Mutational analysis of an antibody Fv against a PilZ domain-containing protein

The target was a PilZ domain-containing protein, represented by this sequence: MAAPKKRETRKSMKQPAWITLEGGFAVRHCLVQDISTAGAKLTLQDAAALPATIRLAFARDARTGRLCQVVWRRGASVGVKFIGK

The starting Fv, numbered sequentially along each chain, was: VH: DVQLQESGPSLVKPSQTLSLTCSVTGDTSNYFLWSWIRKFPGNRLEYMGYVDIQGYTEYNPSLKSRISITRDTSKNQYYLDLNSVTTEDTATYYCANGNLDYWGQGTLVTVSA VL: DIVLTQSPATLSVTPGNSVSLSCRASQSISDDLHWYQQKSHESPRLLIKYASELESGIPSRFRGRGRGTRFRLSINSVETEDFGMYFCQQSYSFPFTFGGGTKLEIK

The two are predicted to dock like this:
């Protein structure tokens, strides 16, 4: 089957989410690739630059969401575990 | 691609609980949030809240503790319960994914004595 | 809550002409503004995401612009299937909110 350009936006738009860093002024867009009971796999630019603790939320103003610890990094992907309520 | 379908009663009496089911079919592997939205008479839309596939929720504060959104991931079903309804809860209720790019067809719920 | 104010409430247009719809936010929402069309007896349909990204399958006569507090949806050469309601929606802060809508009707 041909891979037409028209389906790229639908496949690339998994679950958008936002990473907020301690200190509050840096918000980064990411895509959630998977969520389990213990954590999530995320894709973002500059994944290597993330600090060990981040907040993952589904709105850019991330006053809510879940505190996460980065447990691995690989290319543009990171694995996090949920560490707060 | 996914398809969503709301089901439940179309008439609810005041003070009762409005309960709706969203049934999702298709490939759900890339969809992690499921939302409820309602449209009042007069075309006002209200985002009610979401549930993620692990059960985490956020609710519109306007609904206070009256709202509960739950899921059964083995059935790909997501449920809305709205307690203590009044006639002001009369609306068309929609379920949608997290990005609001896939919507059910909507179900009109009338709250009337 | 972030209030989205849409104007005009009703816009009458002859098919073939172009229109622009406005959405103003009560605070800056970056580009976290999305546009939906809803025709009678149908569910909302996403047209534009993140202010300017055209959703797959939406005709290129639709165009979104804006950032911060002021956003516009343009429709070049309105077609008869374009008549209906248009809503903006913000995803900057929870709860997500919708504008009050603009009705696009035949002149």
């Amino acid at each position: 089957m041909a891979a037409p350009k028209k389906r790229e936006t639908r496949k690339s738009m998994k679950q958008p989410a936002w990473i907020t860093l301690e200190g509050g002024f840096a918000v980064r867009h990411c895509l959630v690739q998977d969520i389990s009971t213990a954590g999530a796999k995320l894709t973002l630019q500059d994944a290597a630059a993330l600090p060990a603790t981040i907040r993952l939320a589904f709105a850019r103003d991330a006053r809510t969401g879940r505190l996460c610890q980065v447990v691995w990094r690989r290319g543009a992907s990171v694995g996090v575990k949920f560490i707060g309520k | 691609d996914v398809q969503l379908q709301e089901s439940g009663p179309s008439l609810v009496k005041p003070s009762q609980t409005l309960s709706l089911t969203c049934s999702v079919t298709g490939d759900t592997s890339n969809y992690f949030l499921w939302s409820w939205i309602r449209k009042f008479p007069g075309n006002r839309l209200e985002y009610m809240g979401y549930v993620d596939i692990q059960g985490y929720t956020e609710y519109n504060p306007s609904l206070k503790s009256r709202i509960s959104i739950t899921r059964d991931t083995s059935k790909n079903q997501y449920y809305l319960d709205l307690n203590s309804v009044t006639t002001e809860d009369t609306a068309t209720y929609y379920c949608a994914n997290g990005n609001l790019d896939y919507w059910g067809q909507g179900t009109l719920v009338t709250v009337s004595a | 809550d972030i209030v989205l104010t849409q104007s005009p409430a009703t816009l009458s247009v002859t098919p073939g002409n172009s229109v622009s719809l406005s959405c103003r936010a009560s605070q800056s929402i970056s580009d976290d503004l999305h546009w939906y069309q809803q025709k009678s007896h149908e569910s909302p349909r996403l047209l534009i995401k993140y202010a300017s990204e055209l959703e797959s399958g939406i005709p290129s006569r639709f165009r979104g612009r804006g950032r911060g507090t002021r956003f516009r949806l343009s429709i070049n050469s309105v077609e008869t299937e374009d008549f209906g309601m248009y809503f903006c929606q913000q995803s900057y802060s929870f709860p997500f909110t919708f504008g009050g809508g603009t009705k696009l009707e035949i002149k």

All complex structures were predicted, and all effects on binding were computed from them rather than measured.

In round 1, heavy Asp52Leu/Gln54Asp/Asp101Asn was predicted to be favorable for binding. Heavy position 52 exchanged a salt bridge with target Arg66 for packing against target Phe58. The new heavy Asp54 took over that salt bridge and stayed against target Thr37, although the glutamine's hydrogen bond to the Thr37 backbone was lost, as was contact between light Ser93 and target Asp61. Heavy position 101 made no consistent contact in either form. Relocating the charge may have freed heavy position 52 for hydrophobic packing, but no mutation was tested alone. This variant became the working design.

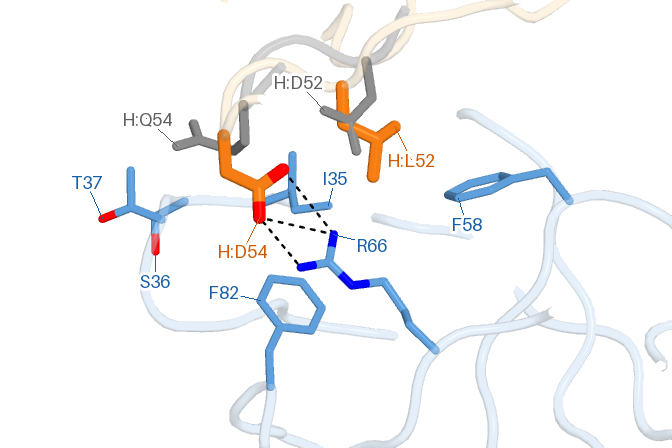
Heavy Gln54Asp and Asp52Leu near target Thr37, Phe58 and Arg66, with old side chains in gray, new ones in orange and target residues in blue. Here and below, any dashes link polar atoms that lie close in one sampled model; only those that persist from model to model count as bonds in the text.

Round 2 evaluated heavy Asp54Gln/Gly98Leu/Asn99Trp, and the prediction was unfavorable. In CDR-H3, heavy Leu98 reached target Phe58, while heavy Trp99 lay against target Met13, Gln15, Pro16 and Phe58 and hydrogen-bonded to the backbone at Pro16 instead of Lys14. However, the pose shifted, heavy Tyr50 left target Phe58, and heavy position 54 lost its hold on target Thr37 and Arg66. The added bulk apparently did not make up for these losses, and the variant was dropped.

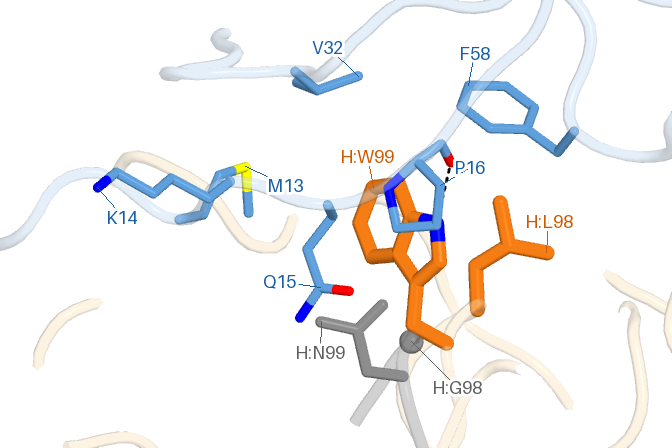
Heavy Asn99Trp and Gly98Leu with target Met13, Lys14, Gln15, Pro16 and Phe58.

In round 3, the light Phe96Tyr variant looked like a better binder than the working design in the models. The phenylalanine in CDR-L3 had only grazed target Phe58 and Ala59, whereas the tyrosine formed a hydrogen bond to the Phe58 backbone. The added hydroxyl probably explained the gain by giving a backbone polar group a partner. The mutation was carried forward.

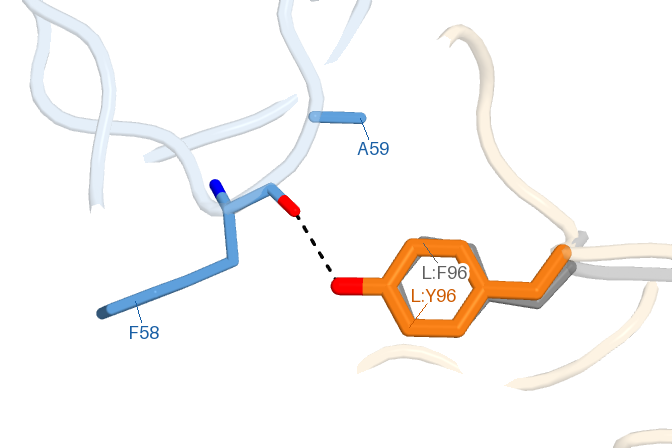
Light Phe96Tyr with target Phe58 and Ala59.

With heavy Glu58Ser in place in round 4, the Fv was predicted to bind much more loosely. The glutamate in CDR-H2 had hydrogen-bonded to target Thr64 and the backbone of target Gly65. Serine, probably too short to span the gap, only brushed Thr64, and heavy Leu52 also lost contact with target Ile35. The glutamate was retained.

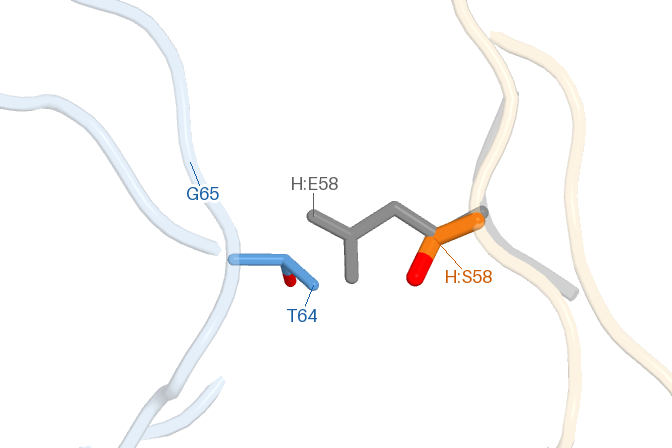
Heavy Glu58Ser with target Thr64 and Gly65.

Round 5 tested heavy Leu52Arg, and predicted affinity was greatly diminished versus the working design. The leucine had rested against target Ile35 and Phe58. The variant could not be placed reliably on the target, so its contacts were unknown, but a long cationic side chain would plausibly fit poorly in a hydrophobic site next to target Arg66. The leucine stayed.

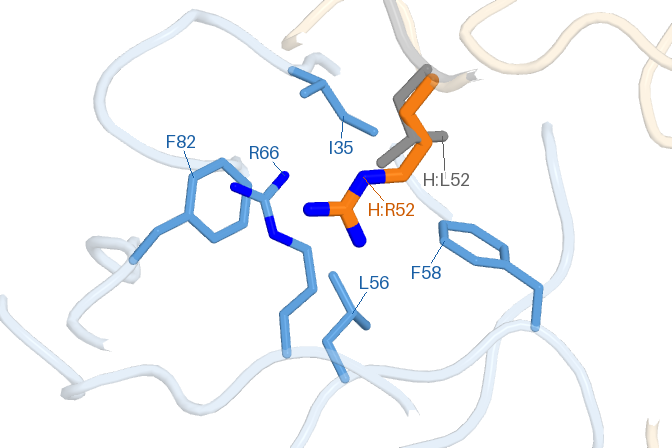
Heavy Leu52Arg, superimposed on the earlier design's pose, with target Ile35, Leu56, Phe58, Arg66 and Phe82.

In round 6, taking on heavy Tyr50Leu and light Tyr50Trp/Ser91Trp resulted in a predicted loss of binding. Heavy Leu50 failed to keep the tyrosine's contact with target Phe58. Light Trp50 packed more closely on target Pro16, while light Trp91, like the serine, only skimmed target Phe58, Ala59 and Arg60. The lost aromatic packing may have outweighed the new contact, and none of the mutations was kept.

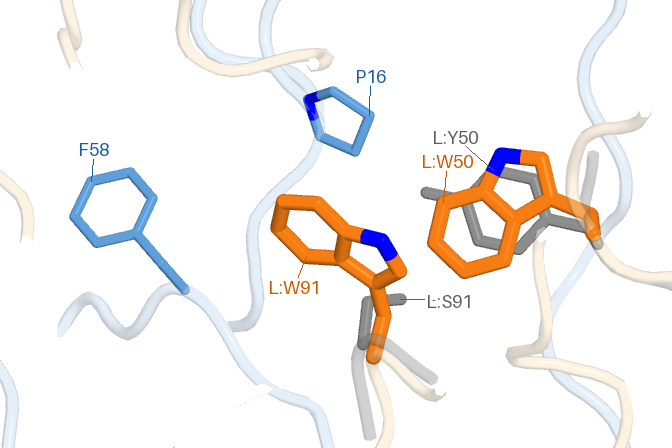
Light Tyr50Trp and Ser91Trp with target Pro16 and Phe58.

In round 7, heavy Tyr56Gln with light Lys49Ser/Tyr50Ile was computed to be strongly unfavorable for binding. Heavy Tyr56 had lain against target Gly65 and Arg66 and hydrogen-bonded to the Gly65 backbone, whereas light Lys49 and Tyr50 had made only marginal contact with target Ser12 and Pro16, respectively. Removal of the heavy-chain ring was therefore a plausible cause, but the variant gave no dependable pose in which to check this. The working design was unchanged.

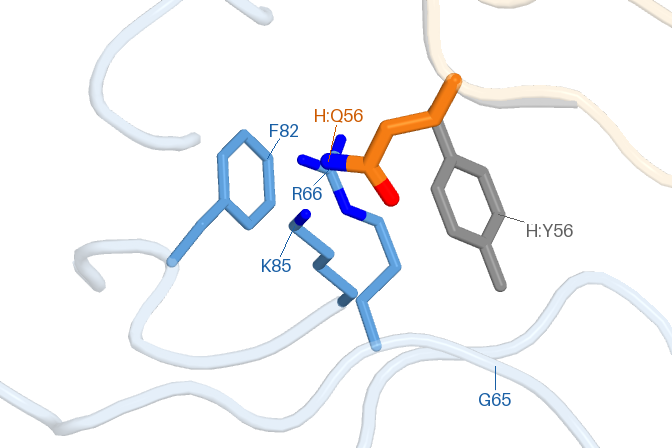
Heavy Tyr56Gln, superimposed on the earlier design's pose, with target Gly65, Arg66, Phe82 and Lys85.

Round 8 evaluated heavy Ser29Phe/Tyr56Phe/Gly98Arg, and the prediction was favorable. Heavy Phe29 in CDR-H1 packed against target Arg10, where the serine had made no lasting contact. Heavy Phe56 gave up the tyrosine's hydrogen bond but remained against target Gly65 and Arg66, suggesting that the ring mattered more than the hydroxyl. Heavy Arg98, replacing a glycine that scarcely reached target Gln15, hydrogen-bonded to the backbone of target Pro16 and lay against target Phe58.

The pose also shifted. Heavy Asn30 gained a backbone hydrogen bond to target Gln15, heavy Phe32 moved from target Gln33 and Asp34 to Gln15 and Phe58, and heavy Leu52 left target Ile35. The gain could not be assigned to any one mutation, and all three entered the working design.

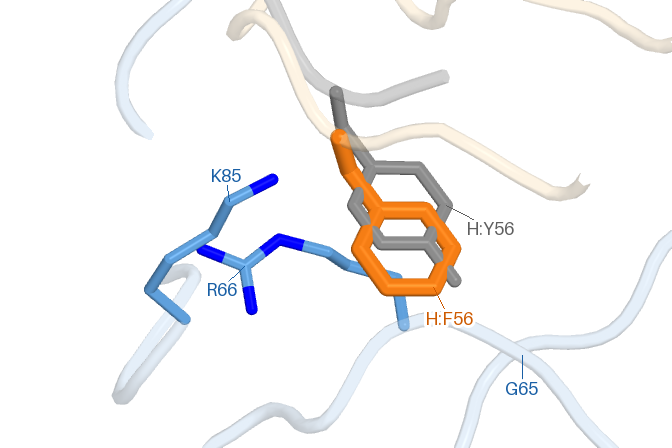
Heavy Tyr56Phe with target Gly65, Arg66 and Lys85.

In round 9, the modelled heavy Ile53Thr variant looked like a far worse binder than the working design. The isoleucine in CDR-H2 had covered target Ile35, Ser36 and Thr37, which the threonine hardly touched, and heavy Leu52 lost its packing against target Arg66. Both side chains are beta-branched, so the site probably needed the greater size and hydrophobicity of isoleucine, which was kept.

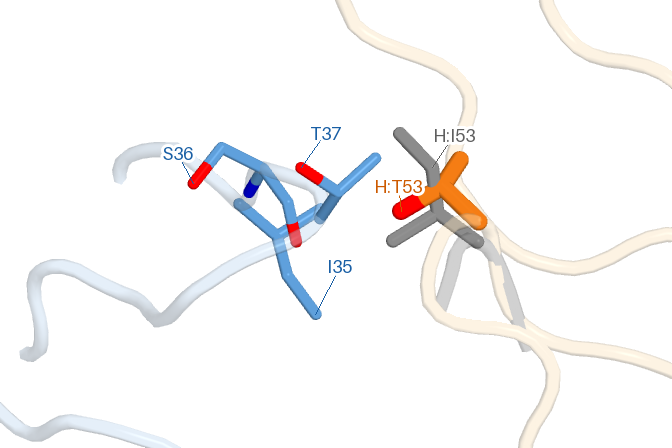
Heavy Ile53Thr with target Ile35, Ser36 and Thr37.

Once light Tyr92Ile was introduced in round 10, the Fv was predicted to bind much more weakly. This CDR-L3 position kept its main-chain hydrogen bonds with target Arg60 and Asp61, but packing against Asp61 disappeared. Light Ser30 and Asp32 also stopped packing against target Arg60. A flat ring seemed to support this part of the interface better than a branched aliphatic group, and the tyrosine remained.

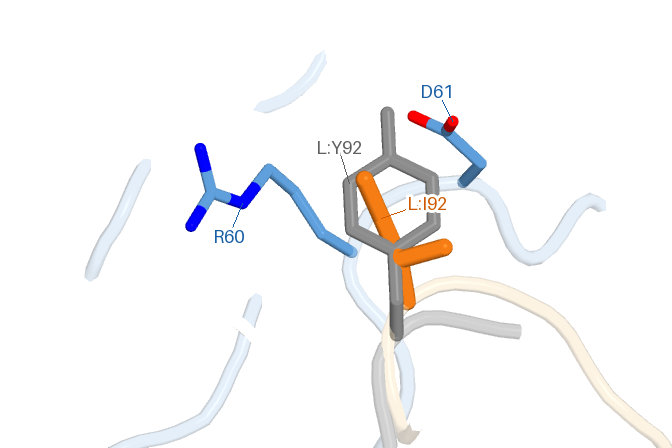
Light Tyr92Ile with target Arg60 and Asp61.

For light Ser30Asp/Asp32Leu/Ser91Asp in round 11, predicted affinity fell below that of the working design. In CDR-L1, light Asp30 formed a new salt bridge with target Arg60, and light Leu32 packed against target Trp18 and Arg60. In exchange, the salt bridges from light Asp31 and Asp32 to that arginine were lost, along with heavy-chain contacts at target Gln15 and Thr64. Light position 91 remained peripheral. The original arrangement of acids appeared to suit the arginine better, and it was retained.

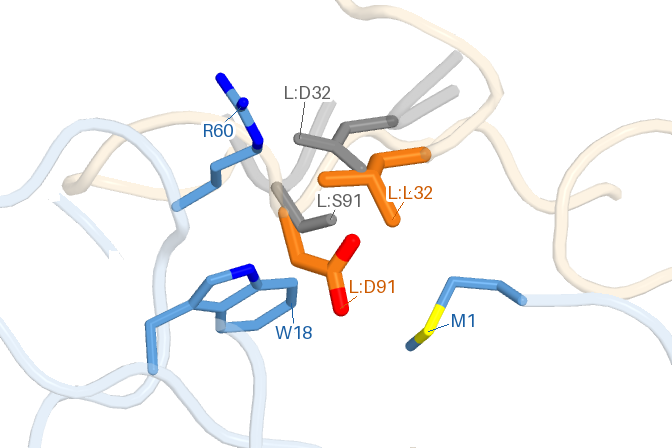
Light Asp32Leu and Ser91Asp with target Met1, Trp18 and Arg60.

In round 12, giving the Fv heavy Asn101Asp and light Asp32Leu/Phe94Leu produced a large predicted loss of binding. Heavy Asp101 formed a salt bridge with target Lys11, light Leu94 sat closer to target Ala59 than the phenylalanine had, and light Leu32 again reached target Trp18. Target Arg60, however, lost its salt bridges to light positions 31 and 32 and its packing with light Ser30. Poorer charge pairing there may have outweighed the additions, and the variant was set aside.

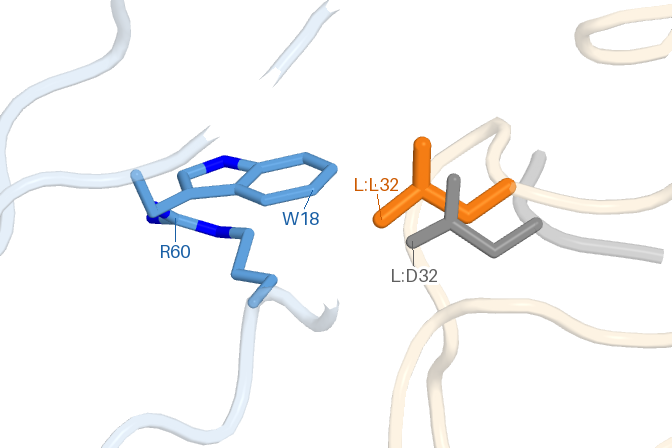
Light Asp32Leu with target Trp18 and Arg60.

In round 13, light Asp32Leu/Glu53Thr/Tyr92Phe was predicted to be highly unfavorable for binding. Light Leu32 once more contacted target Trp18, while the CDR-L1 salt bridges to target Arg60 disappeared. Light position 53 had no stable contact before or after. Light Phe92 preserved the tyrosine's contacts, but light Ser93 lost its hydrogen bond to target Asp61, which had re-formed since round 1. Every variant with light Asp32Leu had fared worse, the milder case being the one in which light Asp30 offered a substitute charge, although neither mutation was isolated. The working design stood.

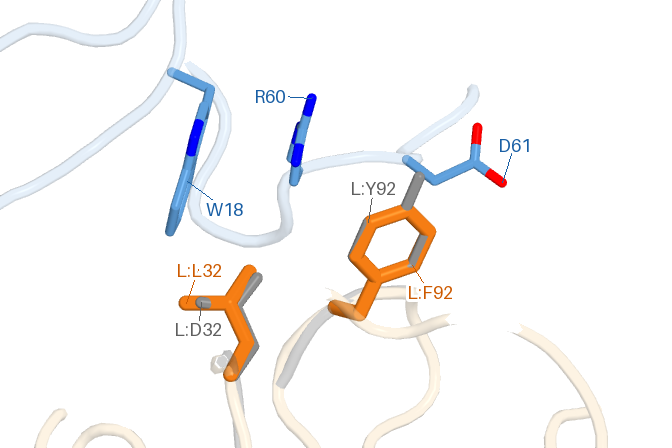
Light Tyr92Phe and Asp32Leu with target Trp18, Arg60 and Asp61, the earlier binder superimposed on the new pose.

Round 14 assessed heavy Glu58Tyr with light Tyr92Phe/Phe94Leu, and the computed effect was unfavorable. Heavy Tyr58 made only glancing contact with target Thr64 and, like the serine of round 4, lacked the glutamate's hydrogen bond. Light Phe92 kept its contacts and light Leu94 met target Ala59, but CDR-L1 packing around target Arg60 loosened and light Ser93 again lost its bond to target Asp61. Changes on either chain could have been responsible, and none was adopted.

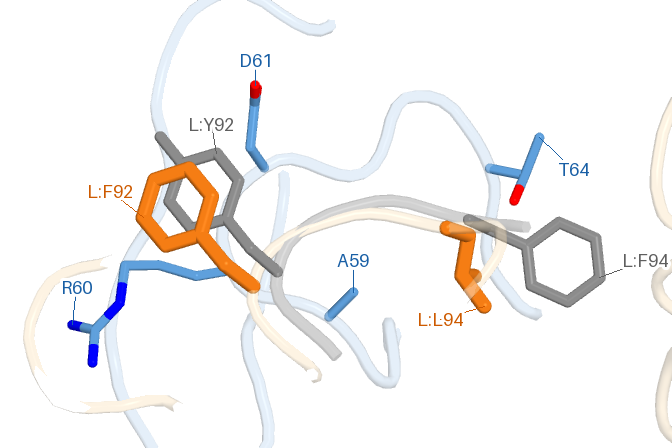
Light Tyr92Phe and Phe94Leu with target Ala59, Arg60, Asp61 and Thr64.

In round 15, the heavy Tyr50Asp/Leu52Trp/Arg98Val variant was modelled as a worse binder than the working design. Heavy Trp52 added target Ile35, Leu56 and Phe82 to the leucine's contacts with Phe58 and Arg66. Heavy Val98 still touched target Phe58 but could not supply the arginine's hydrogen bond to target Pro16. The pose shifted, and neither heavy Asp50 nor heavy Phe32 packed against target Phe58. As in rounds 2 and 6, the loss of aromatic packing there may have contributed. The variant was not kept.

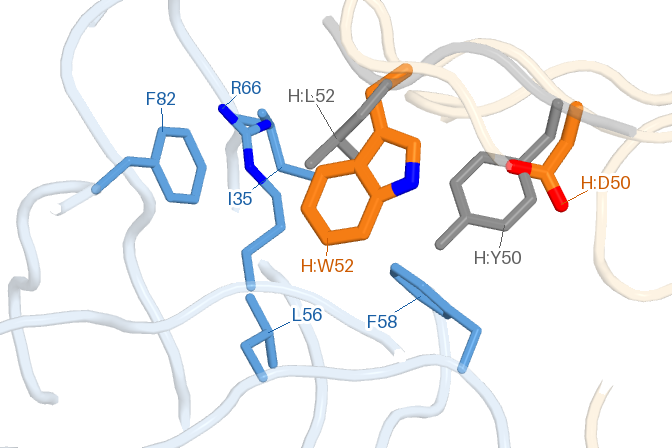
Heavy Leu52Trp and Tyr50Asp with target Ile35, Leu56, Phe58, Arg66 and Phe82.

The best design overall was the working design from round 8: VH: DVQLQESGPSLVKPSQTLSLTCSVTGDTFNYFLWSWIRKFPGNRLEYMGYVLIDGFTEYNPSLKSRISITRDTSKNQYYLDLNSVTTEDTATYYCANRNLNYWGQGTLVTVSA VL: DIVLTQSPATLSVTPGNSVSLSCRASQSISDDLHWYQQKSHESPRLLIKYASELESGIPSRFRGRGRGTRFRLSINSVETEDFGMYFCQQSYSFPYTFGGGTKLEIK

It carried heavy Ser29Phe/Asp52Leu/Gln54Asp/Tyr56Phe/Gly98Arg/Asp101Asn and light Phe96Tyr. It was predicted to bind far better than the starting Fv, with moderate confidence in the modelled interface.

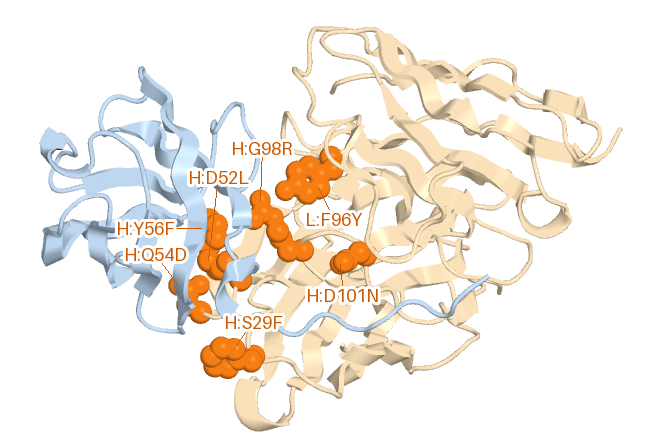
The final complex, with the target in pale blue, the binder in pale orange and side chains that differ from the start as orange spheres.

Overall, the predictions favored a binder that surrounded target Phe58 with aromatic and aliphatic side chains (heavy Phe32, Leu33, Tyr50 and Leu52) and met the nearby arginines with acids: heavy Asp54 for target Arg66, and light Asp31 and Asp32 for target Arg60. Single mutations gave the clearest support for a hydroxyl-bearing ring at light position 96, an aromatic ring at light 92, a sizeable hydrophobic residue at heavy 53 and a long hydrogen-bonding side chain at heavy 58. Phenylalanines at heavy 29 and 56 and arginine at heavy 98 were favored as a set. The predictions argued against arginine at heavy 52, smaller side chains at heavy 53 and 58, and combinations that gained hydrophobic contact at the expense of the salt bridges to target Arg60 and Arg66 or the aromatic packing around target Phe58.